# Minibinder interface with an Escherichia coli tetratricopeptide repeat protein

This site on an Escherichia coli tetratricopeptide repeat protein posed a mixed chemical problem. Its strand edge offered backbone hydrogen bonds, while the neighboring helices placed aromatic and aliphatic side chains close to charged ones. A 65-residue minibinder had to cover the nonpolar surface without stranding polar groups.

Target sequence: MAALPKNIGYFRYTAIGIPIDVEAYKDACLYKGNFNLKVEAARALLREHPSEKNAQKALKAIEMALNEGAKDRTDWAAAAFRIKGEANDLLGNFSDALDAYEKALSFNPKIGVQRRVNALRKKLQRLK

Starting binder: MSKKEKLEIKIERDVTGYSKKDALELVEAHAEVFKFVNPNAKKTTVEITHFTKTKIIFILTATYN

A model of the two together, with the target as the first chain:
Amino acid sequence: MAALPKNIGYFRYTAIGIPIDVEAYKDACLYKGNFNLKVEAARALLREHPSEKNAQKALKAIEMALNEGAKDRTDWAAAAFRIKGEANDLLGNFSDALDAYEKALSFNPKIGVQRRVNALRKKLQRLK
Amino acid sequence: MSKKEKLEIKIERDVTGYSKKDALELVEAHAEVFKFVNPNAKKTTVEITHFTKTKIIFILTATYN
Repeated sequence: MAALPKNIGYFRYTAIGIPIDVEAYKDACLYKGNFNLKVEAARALLREHPSEKNAQKALKAIEMALNEGAKDRTDWAAAAFRIKGEANDLLGNFSDALDAYEKALSFNPKIGVQRRVNALRKKLQRLK
Repeated sequence: MSKKEKLEIKIERDVTGYSKKDALELVEAHAEVFKFVNPNAKKTTVEITHFTKTKIIFILTATYN
């Protein structure tokens, strides 16, 4: 958990005297939260529940966050582009994953994706 | 006077590395989402109960009557 240059946090909650629909709350964080919360919710979704369906949900949330101001803040932009890369990577969209990871590195060279970038460059170069 | 119904959720977030401003903006974002998913609530509130360099804990409350 300490691998990120700035800890963007992860999502933990405990309900008291509930119930609310936890899954509806999580989905609303992805799509109705501000860009900070969207980035954090997307990260949590991918890391705790990786799947193609959840990669598509996370990607949608990240595109919204980037359009809502995340790319104007260095730490949040780096995190958002890393998560965009991870979502595309899960989906097999390797060119898009590489592009997103490279943007993340442009904001923060220490974001922790350089090894995957190198692997993707080699993979895509062989497919020429 | 009828008894009020409440729903409460306690949220704990690791905010290591956040500025104070970013942590408080995160709490406000949660409060807005909570209001959105509880459209029939008469009132929603947020209370921060713990705030350190590494952790923020807050309670979101929806009141229905």

All structures and binding effects described here came from a prediction model, not from experiments. Each step changed the reference, meaning the best design so far, and was compared with it. Changes refer to the binder, and target residues are labeled as such.

## Helix 1 and the nonpolar face

Step 1, E25→K, left predicted affinity about the same. The helix 1 glutamate had only grazed target N34 and N36. Lysine sat near the like charge of target R73, and binder I9 and I11 lost their packing on target Y13, without an evident penalty.

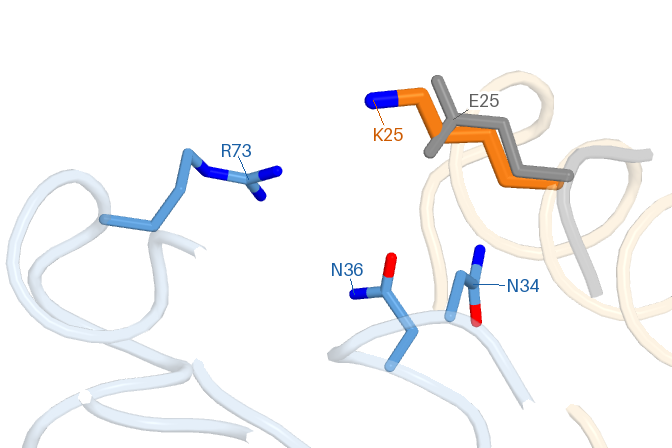
E25→K near target N34, N36 and R73, with the old side chain gray, the new one orange and target residues blue. Throughout, dashed lines are the polar contacts of just the one model drawn; the text follows the consensus of the predictions, so the two can differ.

In step 2, H30→W/F36→W was neither favored nor disfavored by the calculation. In helix 1, W30 kept histidine's packing on target F11, Y25 and L37 and reached C29, with a backbone hydrogen bond to Y25. W36 added target A28 to its K32 contact. Binder I11 lost target Y13 and Y25, perhaps offsetting what the larger rings gained.

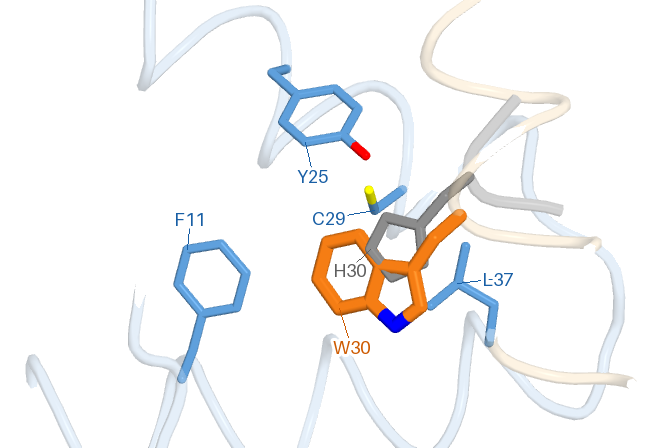
H30→W among target F11, Y25, C29 and L37.

Step 3, R13→L/A29→V, was expected to give a weaker binder. R13 in strand 1 had formed a salt bridge with target E40 and a hydrogen bond to the target Y10 backbone, neither possible for a leucine side chain. A29 in helix 1 had rested against target N34 and L37, where valine may have been too bulky. The variant could not be placed reliably, so the cause remained uncertain.

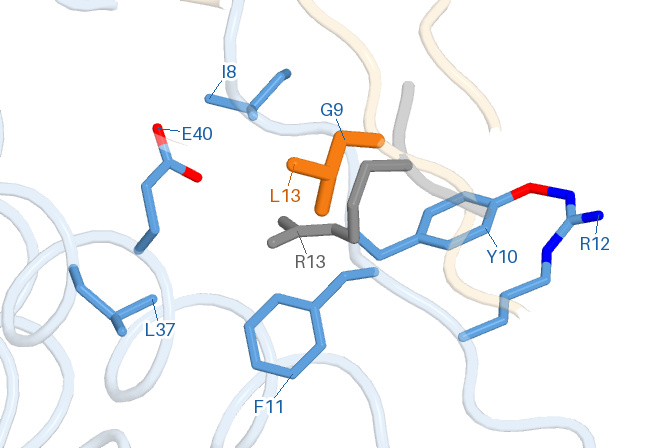
R13→L with target Y10, F11 and E40.

Predicted affinity held steady in step 4, D22→P/F36→L/N38→I. Proline in helix 1 traded a salt bridge with target R73 for packing on W76, and leucine kept the contact with target K32. The loop isoleucine settled against target I20, but binder E8 lost its backbone bond to target I16.

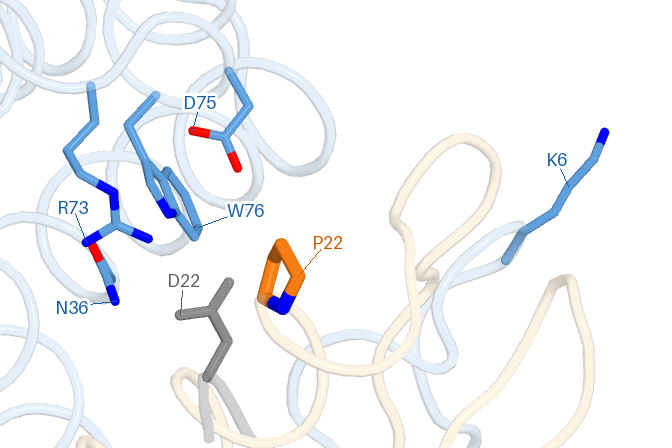
D22→P beside target R73, D75 and W76.

With I9→L in step 5, predicted affinity increased, and the variant became the reference. Isoleucine in strand 1 had packed only on target Y13, whereas leucine also reached target I20 and Y25. Branching farther from the backbone probably suited this nonpolar patch, even though binder V37 lost contact with target Y25.

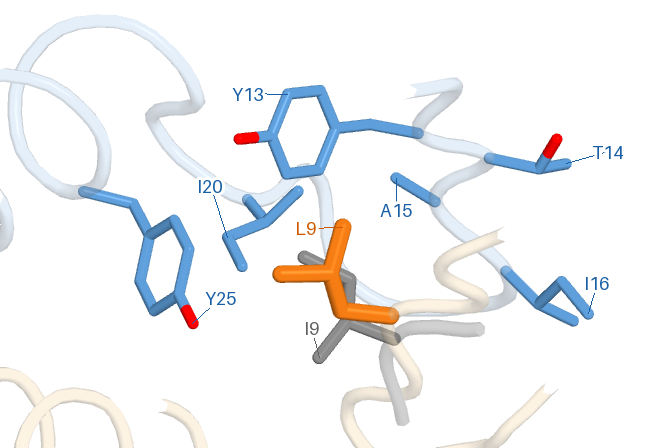
I9→L among target Y13, I20 and Y25.

## The paired strands and adjoining helix

The calculation disfavored step 6, K10→Y/E25→K/L26→R. Position 10 in strand 1 lost its backbone bond to target T14, and K25 hardly reached target N34. In helix 1, R26 gained a salt bridge with target E40 and packing on W76, but gave up leucine's contact with target L37. Since E25→K alone had been neutral earlier, the other changes were likelier causes.

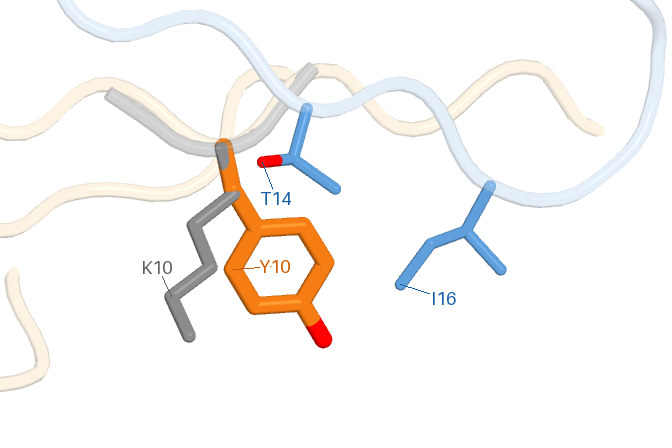
K10→Y near target T14 and I16.

Step 7, E12→S/L60→I, made no appreciable difference to predicted affinity. Serine in strand 1 preserved the backbone bond to target R12, which needs no particular side chain. Position 60 in strand 3 went from brushing target Y25 to having no stable contact.

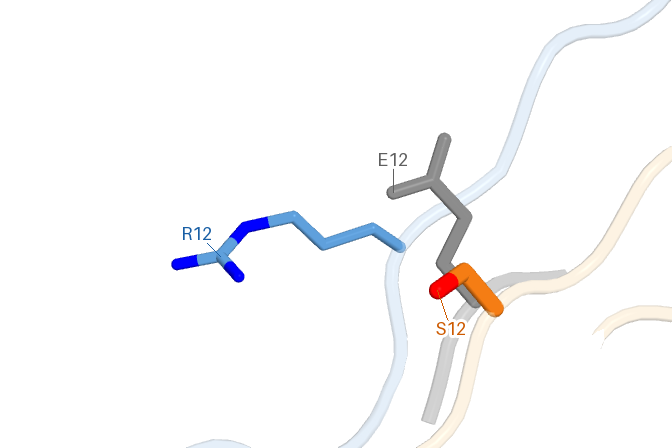
E12→S opposite target R12.

Predicted affinity decreased with E8→W/H30→I in step 8. Tryptophan in strand 1 kept the backbone bond to target I16 and added packing on it. I30 retained target L37 and a backbone bond to Y25, but lost histidine's packing on F11 and Y25. Binder L9 and I11 also left target Y25, and L7 left target I20. Given that tryptophan had been tolerated at position 30, a flat ring may have mattered there.

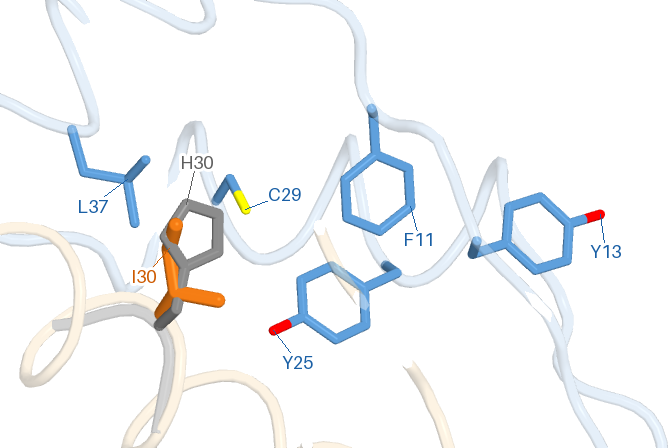
H30→I among target F11, Y25 and L37.

E5→V/K10→R, step 9, was expected to be a stronger binder and became the reference. In strand 1, position 5 exchanged packing on target I18 for a faint contact with I16. The backbone of position 10 bonded to target R12 instead of T14, suggesting that the strands had slipped in register. These contacts did not explain the gain, and neither change was tested alone.

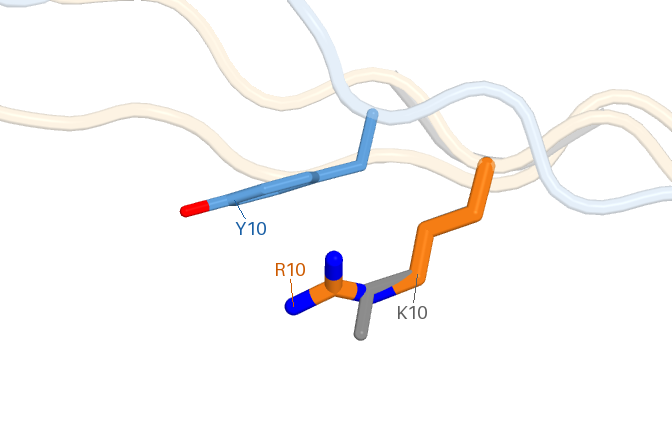
K10→R near target Y10, with the old binder laid onto the new pose.

## Strand 1 and the region around target E40

Step 10, L9→A/I11→V/R13→Y, left predicted affinity essentially unchanged. The smaller side chains at strand positions 9 and 11 kept target F11 but lost Y25, which binder V37 now touched. Tyrosine gave up arginine's hydrogen bond to the target N7 backbone, kept target I8 and added packing on E40. Gains and losses may have balanced.

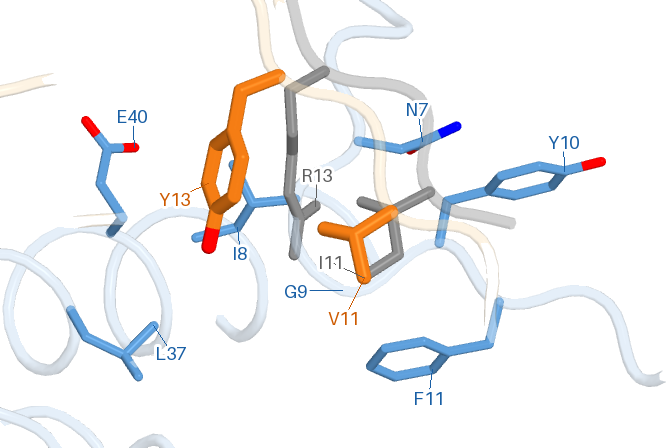
R13→Y/I11→V with target N7, I8, F11 and E40.

The calculation showed no preference in step 11, R10→Q/R13→E/Y18→I. Q10 lost the backbone bond to target R12, and E13 lay near the like charge of target E40. In the loop, isoleucine kept tyrosine's packing on target W76 but not its hydrogen bond to E40. Binder L26 gained target N36, but the contacts did not show why the losses were tolerated.

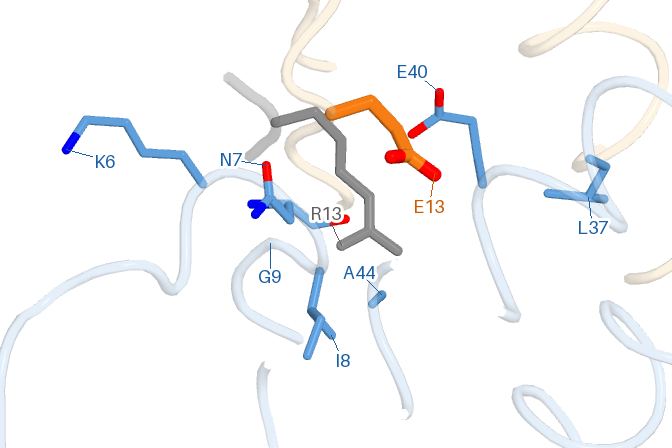
R13→E near target N7, I8 and E40.

In step 12, E8→Q/Y18→K was disfavored by the calculation. E8 had only skimmed the target strand, while glutamine packed on target I16 and bonded to its backbone. Lysine replaced tyrosine's hydrogen bond to target E40 with a salt bridge, but lost the packing on W76. Binder D14 also lost contact with target N7.

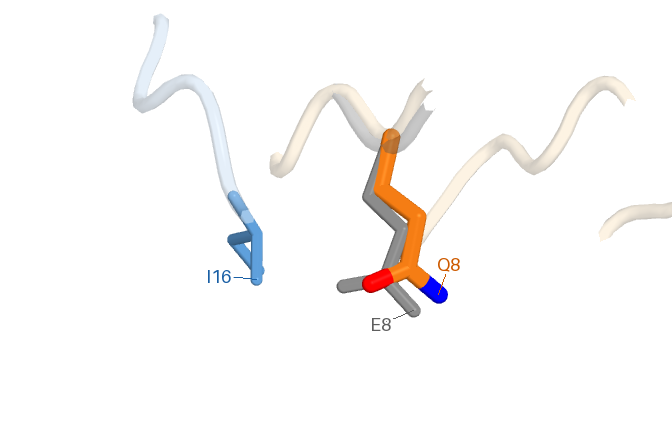
E8→Q beside target I16, with the old binder laid onto the new pose.

Step 13, E8→Q alone, was expected to bind about as well as the reference. Glutamine made the same new contacts with target I16, which pointed to Y18→K as the source of the previous decrease.

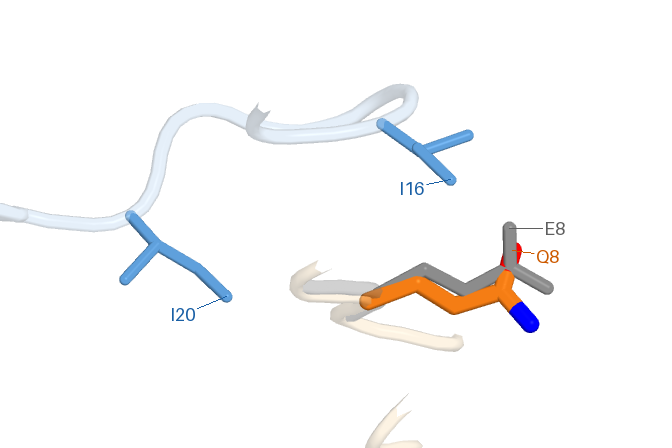
E8→Q near target I16 and I20, with the old binder laid onto the new pose.

Predicted affinity increased in step 14, E8→Q/R13→M/Y18→K, and all three changes entered the reference. Q8 now bonded to the backbone of target R12. Methionine gave up arginine's contacts and merely brushed target K6 and N7. K18 both packed on target E40 and formed a salt bridge with it, despite the nearby target R43.

Only R13→M separated this variant from step 12, so it made the difference in this background. Removing a positive charge may have helped K18 settle against target E40.

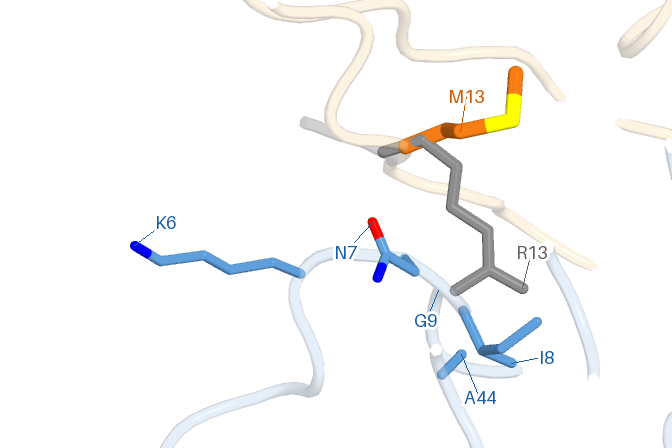
R13→M near target K6, N7 and I8.

The calculation favored step 15, A31→K/Y64→F, which became the reference. Position 31 in helix 1 had no stable target contact before or after, and position 64 in strand 3 lost its packing on target I18. The pose shifted, with binder Q8 pairing with target I16 and binder L9 packing on target Y13. Any benefit was probably indirect and could not be assigned to either change.

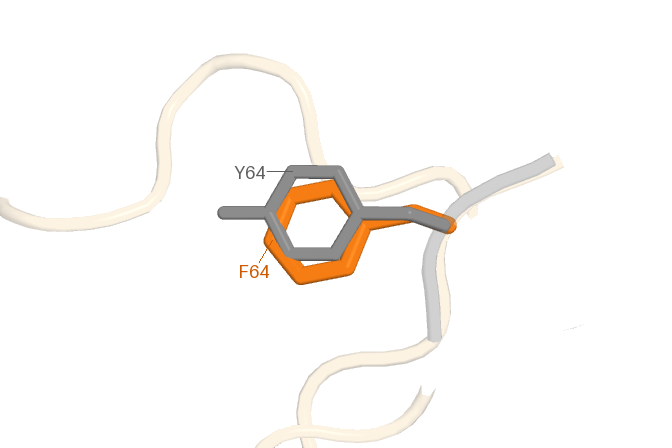
Y64→F, with the old binder laid onto the new pose and no target residue close enough to draw.

Step 16, R10→D/K18→R, was expected to be a weaker binder. Aspartate lost arginine's packing on target I16, and its backbone bonded to target Y10 instead of T14. Binder I59 also left target I16. R18 kept the salt bridge with target E40 and reached W76, so disturbed strand pairing was a plausible, though unproven, cause.

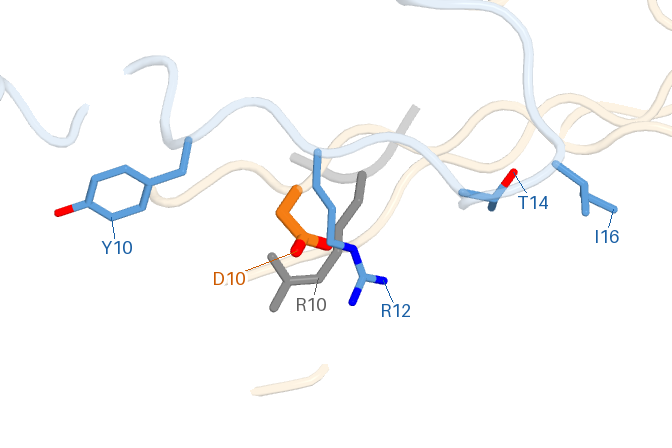
R10→D with target Y10, R12, T14 and I16.

## The whole interface

The best design came from step 15 and carried E5→V/E8→Q/I9→L/K10→R/R13→M/Y18→K/A31→K/Y64→F. It was expected to be a far stronger binder than the start, and its interface was predicted with confidence.

Final binder: MSKKVKLQLRIEMDVTGKSKKDALELVEAHKEVFKFVNPNAKKTTVEITHFTKTKIIFILTATFN

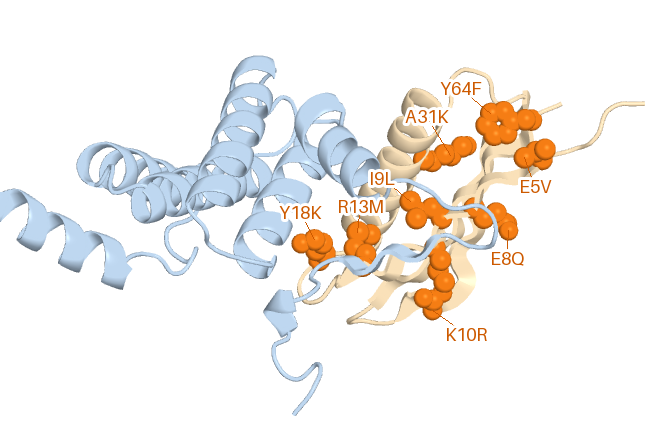
The final complex, with the target pale blue, the binder pale orange and side chains that differ from the start shown as orange spheres.

The predictions favored an edge strand in which binder positions 8, 10, 12 and 14 paired with the backbone of target I16, T14, R12 and Y10. Nonpolar L7, L9 and I11 covered the patch formed by target Y13, I20 and Y25, with leucine preferred to isoleucine at position 9. Position 10 suited a long, basic side chain, although glutamine was tolerated in one combination.

In helix 1, the favored design placed L26 and a small A29 against target L37, and H30, V33 and F34 around target Y25. Binder D22 and K18 met the opposite charges of target R73 and E40, but lysine at 18 was favored only alongside methionine at 13.

Combinations to avoid, according to the predictions, included those with tyrosine or aspartate at 10, arginine at 26, isoleucine at 30, or leucine at 13 with valine at 29, although none of these changes was tested alone. A new salt bridge to target E40 was not enough to raise predicted affinity when packing or strand pairing was lost with it.